Side-chain substitutions in a minibinder against a cyanobacterial response regulator

The target was a response regulator from Cyanophyceae, annotated with a CheY-like receiver domain and a winged-helix DNA-binding domain; the sequence used may cover only one domain. The site was mostly helical, comprising the target's P50 to L63 stretch, V152 and L153, along with the loop residue E49.

Target sequence: MIVQPVKGDRFSFNPVMRMGNTPPILKAISLTLMSNSNPNRCILLIDDEPDLCRIVKVTLERLKDWKILTAQTGQDGFTVAQTQPLDLILLDLSLPDGNGLEWLQTLKTNSVTQSIPVILFTASDPADSTSTDALGGNGADIAGVILKPFNVLQLADQICTQLHW

The starting binder had 69 residues and met the site with two helices: SPKSPKEEIKELREEYFEVLKGIMKTLMKELKDIEDEEEKIEKMEEARGNIEMAISTYQEFVKRILKRR

Structure prediction before any mutation:
């Protein structure tokens, strides 16, 4: 999914083909380029620390012009994921209303939310012990892991790396 | 039109100052209901970490704004 604009090029020059109908392939290419260059990602952070959520929201929205939604429980996060068009869920494993891995399974077995990438946002390395057992070898169910403590200024780059954004 | 660096830094400072005020409000609310001193220390340590993150993030943004020319 690589987009390479030509040097000095404006994507709008294609509409200057004023002979009437735009050929279907040029229209499809133009729509693909606009979709692939959308800077306004929408990310849900599910984490029960409201101050950390605020810091992450303020920082990421300034760094990348992303929209950051937050939820402090797994239930609230699941409700948001069912109703909002999300590009990513950052999921903390320690939540007041259950183990975050159980909420991961809920997200991945629900037809509306199962396609949303999930990055675990956690103090415990899932590869280290019982976390590996809890994943059940299902590393393919997550797009990545970000460990706490983390550098909030590097968080956007970590996300983009893990998701190939 | 682009804001001046001075205006941008002022807005950034106001935004992160509100974050710092929120951290202190959360800490004060939590400590009100805690009697165990070790639990109080844990909450204070959590707040300290969030304060440090907010301040260092603000400082780095200021450095980046001043570096743009």
């Amino acid at each position: 999914m690589i987009v390479q604009p030509v040097k000095g090029d404006r994507f709008s020059f294609n509409p200057v083909m004023r002979m009437g109908n735009t050929p279907p392939i040029l229209k499809a290419i133009s729509l693909t380029l606009m979709s692939n260059s959308n800077p306004n990602r929408c990310i849900l952070l599910i984490d029960d620390e409201p101050d950390l959520c605020r810091i992450v929201k303020v920082t990421l929205e300034r760094l990348k012009d992303w929209k950051i939604l937050t939820a402090q429980t797994g239930q609230d996060g699941f409700t948001v994921a069912q109703t909002q068009p999300l590009d990513l869920i950052l999921l903390d494993l320690s939540l007041p209303d259950g183990n975050g891995l159980e909420w991961l399974q809920t997200l991945k077995t629900n037809s509306v939310t199962q396609s949303i990438p999930v990055i675990l946002f956690t103090a415990s390395d899932p590869a280290d012990s019982t976390s590996t057992d809890a994943l059940g070898g299902n590393g393919a169910d997550i797009a990545g892991v970000i460990l706490k403590p983390f550098n909030v200024l590097q968080l956007a780059d970590q996300i983009c790396t893990q998701l190939h954004w | 039109s682009p804001k001046s660096p001075k205006e941008e830094i002022k807005e950034l400072r106001e935004e992160y100052f509100e974050v710092l005020k929120g951290i202190m409000k959360t800490l004060m609310k939590e400590l009100k209901d805690i009697e165990d001193e070790e639990e109080k220390i844990e909450k204070m340590e959590e707040a300290r970490g969030n304060i440090e993150m907010a301040i260092s993030t603000y400082q780095e943004f200021v450095k980046r704004i001043l570096k743009r020319r």

All structures and outcomes were computed, and none was checked by experiment. Each round compared one binder substitution with the incumbent, the best design up to that point.

Round 1. I23M replaced an isoleucine in helix 1 that rested against the target's D51. The variant was predicted to bind far less tightly than the incumbent. Methionine reached the target's I55 as well as D51, but binder T26 lost its hydrogen bond to D51 and binder N50 left I55. The longer side chain may have unsettled its neighbors.

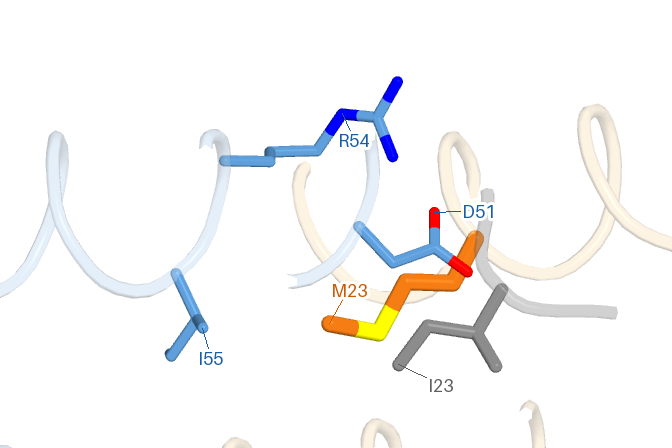
I23M near target D51, R54 and I55, with the old side chain in gray, the new one in orange and target residues in blue. In every panel, a dashed line is a polar contact in that particular model; a bond that most other predictions lack is treated as absent in the text.

Round 2. A54I enlarged a helix 2 alanine that only grazed the target's I55. According to the model, this likely diminished binding greatly. Isoleucine made fuller contact with I55, while binder T57 came away from target T59, suggesting that the added bulk propped the helix off the surface.

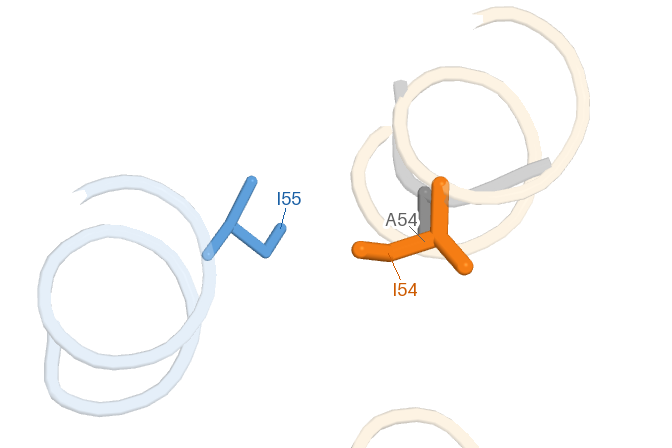
A54I beside target I55.

Round 3. Y16L removed a helix 1 tyrosine that lay against the target's V58 and hydrogen-bonded to T59. Predicted affinity fell sharply. Leucine held no consistent target contact, and binder T57 lost touch with target V152. Both the ring's reach and its hydroxyl were gone, so either could have mattered.

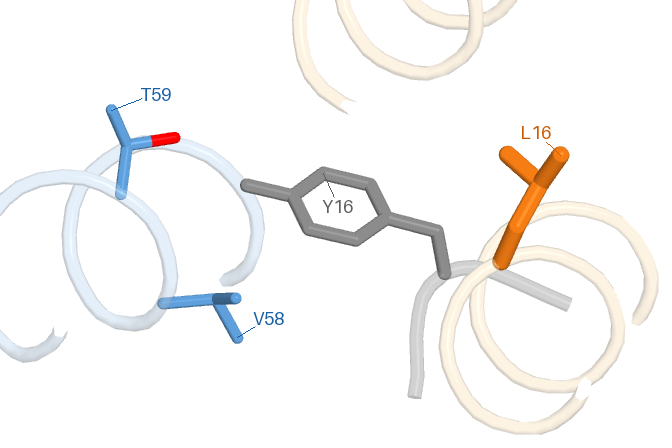
Y16L with target V58 and T59.

Round 4. I23L exchanged the isoleucine against target D51 for its isomer. This binder was a much weaker predicted hit than the incumbent. Leucine still touched D51, so the contacts did not explain the drop. The position of the side-chain branch may have mattered.

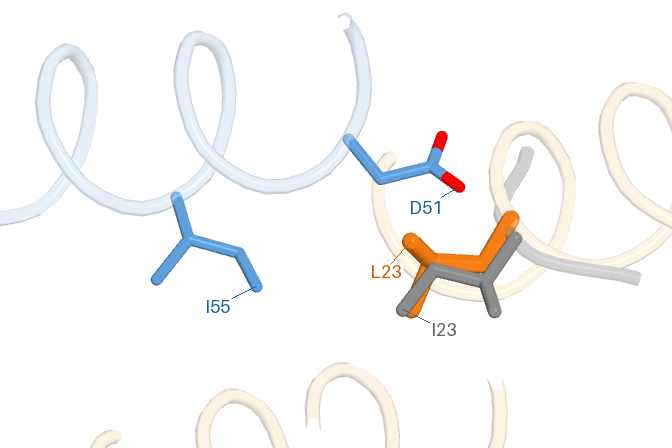
I23L near target D51 and I55.

Round 5. T57I replaced a helix 2 threonine that contacted the target's T59, V152 and L153. Following this substitution, the binder was predicted to bind more strongly, and it became the incumbent. Isoleucine left T59 but kept V152 and L153, while binder V19 gained contact with target V58 and binder T26 formed a hydrogen bond to target R54. A fully nonpolar side chain probably suited the hydrophobic patch better than one bearing a hydroxyl.

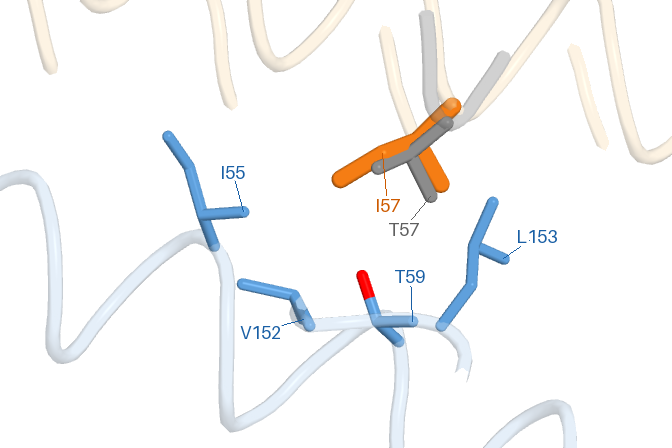
T57I among target I55, T59, V152 and L153.

Round 6. I57V shortened the new isoleucine, which sat on target V152 and L153. The variant was expected to bind less tightly than the incumbent. Valine touched T59 and L153 but not V152, and the bond from binder T26 to target R54 disappeared. Nonpolar character apparently needed to come with isoleucine's length.

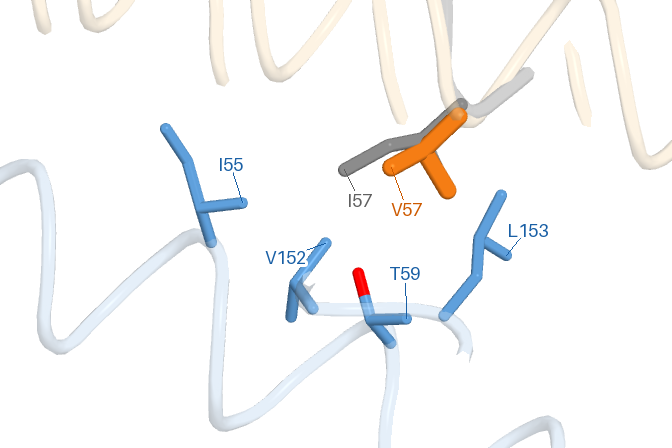
I57V among target I55, T59, V152 and L153.

Round 7. I23G removed the side chain that lay against target D51. The model indicated that this likely diminished binding. Glycine only brushed the target's D51 and R54. It probably left a gap, and its flexibility may also have destabilized the helix.

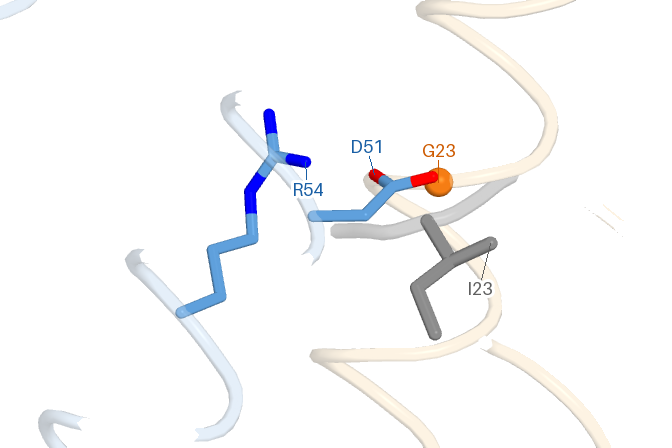
I23G near target D51 and R54.

Round 8. G22V added a side chain to a helix 1 glycine whose backbone hydrogen-bonded to the target's R54. Predicted affinity stayed about the same, and the incumbent was retained. Valine leaned on R54, while binder T26 lost its hydrogen bond to that arginine. The new packing may have offset the lost polar contact.

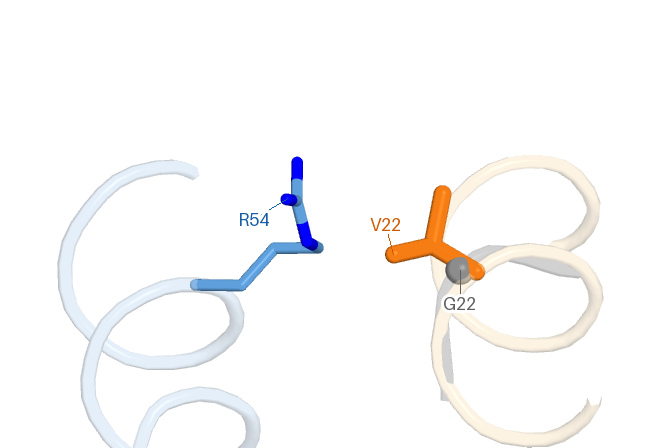
G22V beside target R54, with the old binder laid onto the new pose.

Round 9. R64K replaced a helix 2 arginine that only skimmed the target's L63 and L153. The resulting binder was a comparable predicted hit and was not adopted. Lysine kept the positive charge but made no lasting target contact, consistent with a peripheral position.

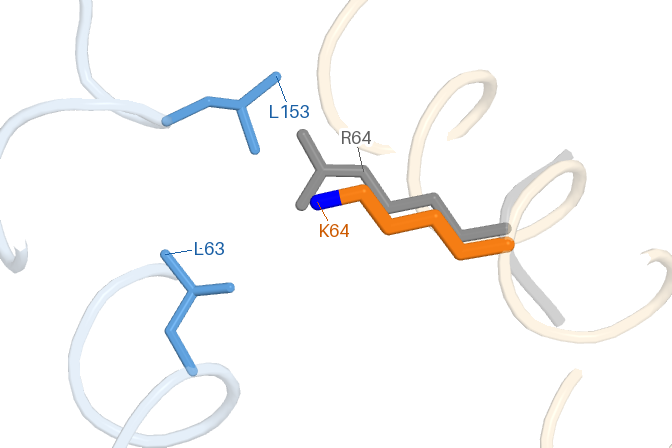
R64K near target L63 and L153.

Round 10. T26I replaced the helix 1 threonine that hydrogen-bonded to target R54. Afterward the binder was predicted to bind about as strongly as before, so the threonine stayed. Isoleucine could not form that bond and settled against target P50, an apparently even trade.

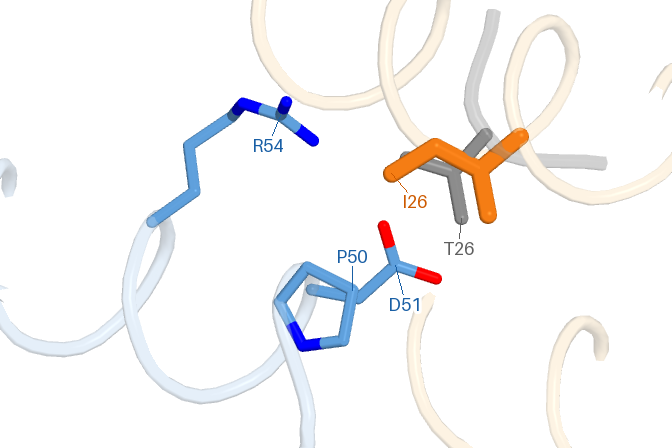
T26I with target P50, D51 and R54.

Round 11. I23L was repeated on the incumbent carrying T57I, where I23 still touched target D51. The variant was expected to bind less tightly, though the penalty was milder than in round 4. Leucine again kept the D51 contact, leaving side-chain shape as a plausible but unconfirmed cause.

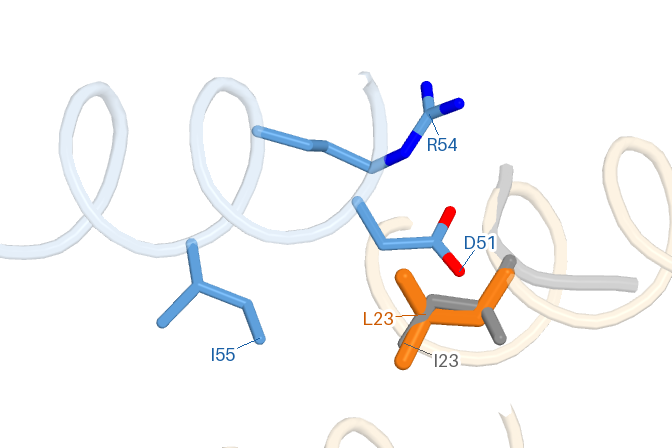
I23L near target D51, R54 and I55.

Round 12. V19W enlarged a helix 1 valine that lay against the target's R54 and V58. By the model's account, this likely diminished binding severely. No reliable bound arrangement emerged, so new contacts could not be assigned. The indole ring was probably too large for the space that valine had filled.

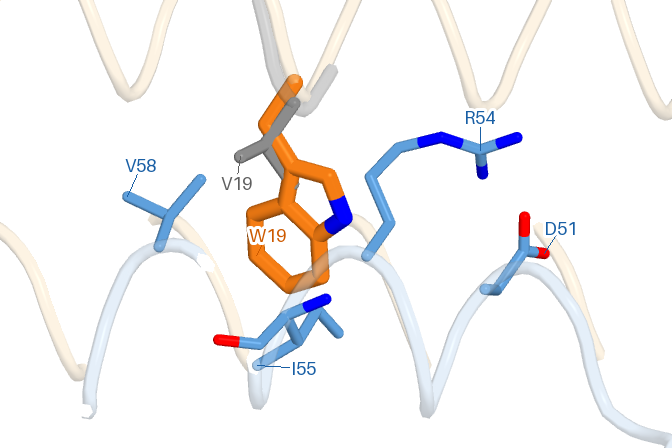
V19W near target D51, R54, I55 and V58, with the variant laid onto the earlier design's pose.

Round 13. I23R put a positive charge in place of the isoleucine against target D51. Predicted affinity weakened greatly. Arginine touched D51 and formed a salt bridge with it, but binder T26 lost its hydrogen bond to target R54. The charge pair evidently did not make up for losing isoleucine's compact fit, and the nearby R54 may have repelled the arginine.

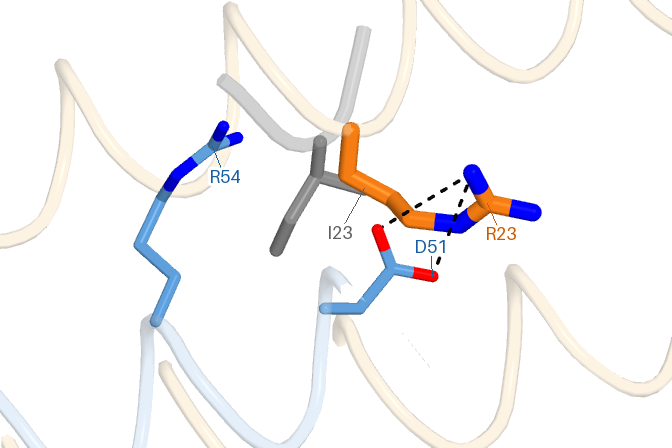
I23R with target D51 and R54.

Round 14. I57W placed a large aromatic residue where isoleucine met target V152 and L153. This binder was a far weaker predicted hit than the incumbent. Tryptophan lay instead against the target's V58, T59 and R62, and binder Y16 lost both its V58 contact and its T59 hydrogen bond. Binder V19 shifted from target V58 to I55, the I23 backbone bonded to target D51, and binder E46 approached the like-charged target E49. The ring seemed to have displaced Y16 and shifted the interface.

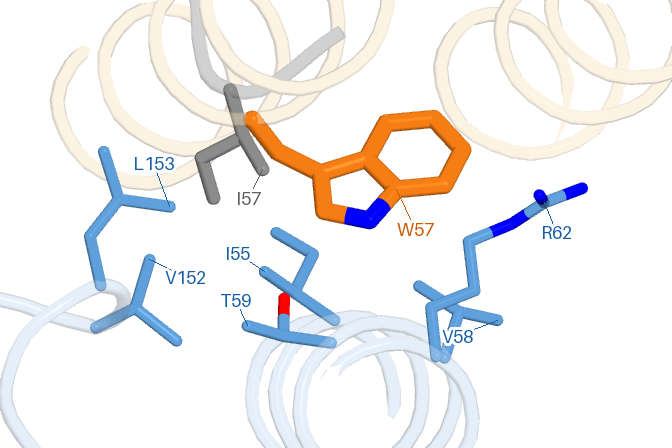
I57W among target I55, V58, T59, R62, V152 and L153.

Round 15. M53Y replaced a helix 2 methionine that rested on the target's I55. Following the substitution, modelled binding was about as strong as before, and methionine was kept. Tyrosine contacted target I55 and V152 and hydrogen-bonded to the target backbone at F150 and V152. Those bonds may only have repaid the cost of stripping water from the polar groups.

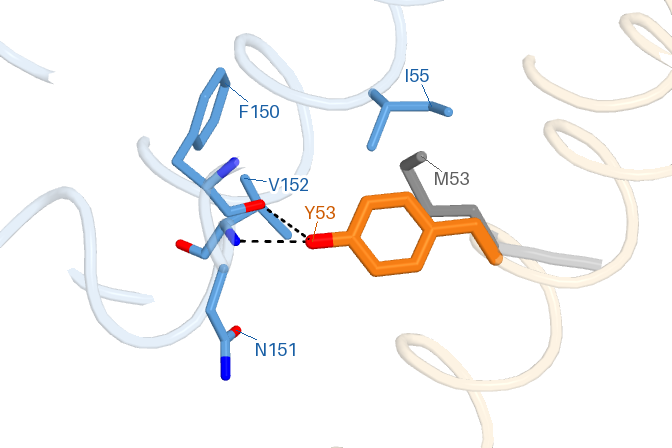
M53Y with target I55, F150, N151 and V152.

Round 16. N50F replaced a helix 2 asparagine that touched and hydrogen-bonded to the target's D51. The variant was predicted to bind more tightly and became the incumbent. Phenylalanine spread across target E49, D51, L52 and I55. Covering the nonpolar L52 and I55 probably outweighed both the lost hydrogen bond and the closer approach of binder E46 to the negatively charged target E49.

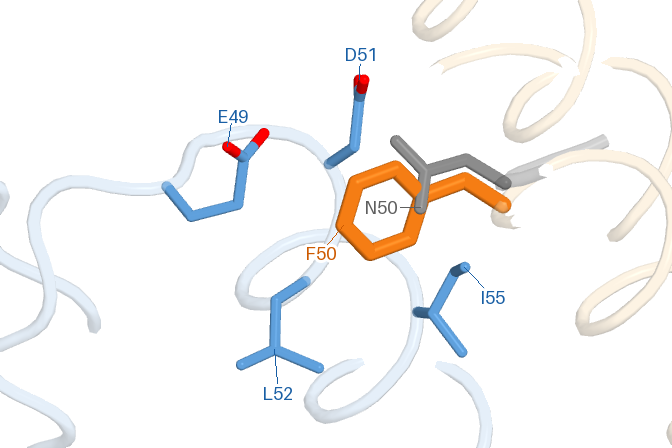
N50F among target E49, D51, L52 and I55.

Round 17. I23N introduced a small polar side chain in place of the isoleucine against target D51. The model indicated that this likely diminished binding greatly. Asparagine touched D51 and hydrogen-bonded to it through both side chain and backbone. Binder Y16, V19 and I57 gained contact with target I55, but binder T26 left D51, and binder F50 and E46 moved away from target E49. As with the other replacements here, isoleucine's particular shape seemed hard to substitute, even with added polar contacts.

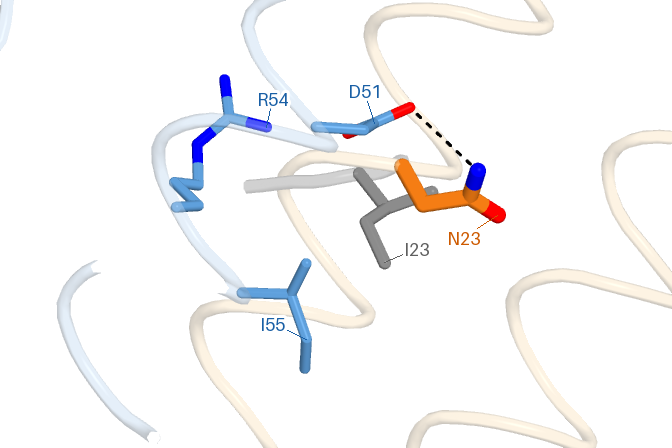
I23N near target D51, R54 and I55.

The best design carried T57I and N50F. It had a confidently modelled interface and was predicted to bind far better than the starting binder: SPKSPKEEIKELREEYFEVLKGIMKTLMKELKDIEDEEEKIEKMEEARGFIEMAISIYQEFVKRILKRR

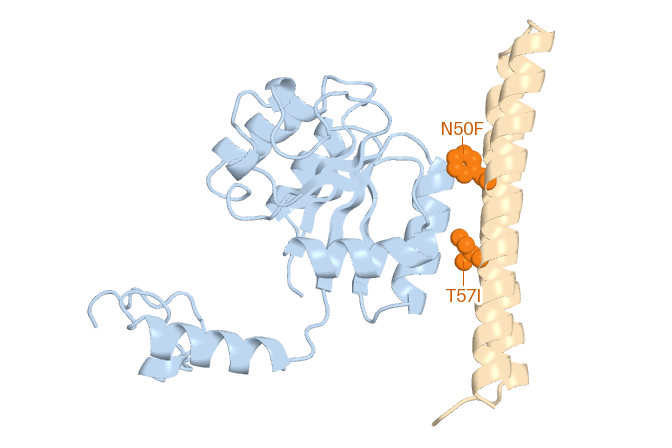
The final complex, with the target in pale blue, the binder in pale orange and the side chains that differ from the start as orange spheres.

Overall, the predictions favored well-fitted nonpolar side chains on helix 2: phenylalanine at binder position 50 over target L52 and I55, and isoleucine at 57 against target V152 and L153. On helix 1, they favored tyrosine at 16 to reach target V58 and T59, a compact valine at 19, and isoleucine at 23, which outranked every replacement tried. Binder E8 and E15 formed salt bridges with target R62, and binder L12, E60 and F61 packed around target R62 and L153, but none of these was varied. Binder positions 22, 26, 53 and 64 tolerated the substitutions tested without gain.

The predictions disfavored tryptophan at binder position 19 or 57, added bulk at 54, and shorter side chains at 16 or 57. They also disfavored giving up the packing of binder I23 for a hydrogen bond or salt bridge to target D51.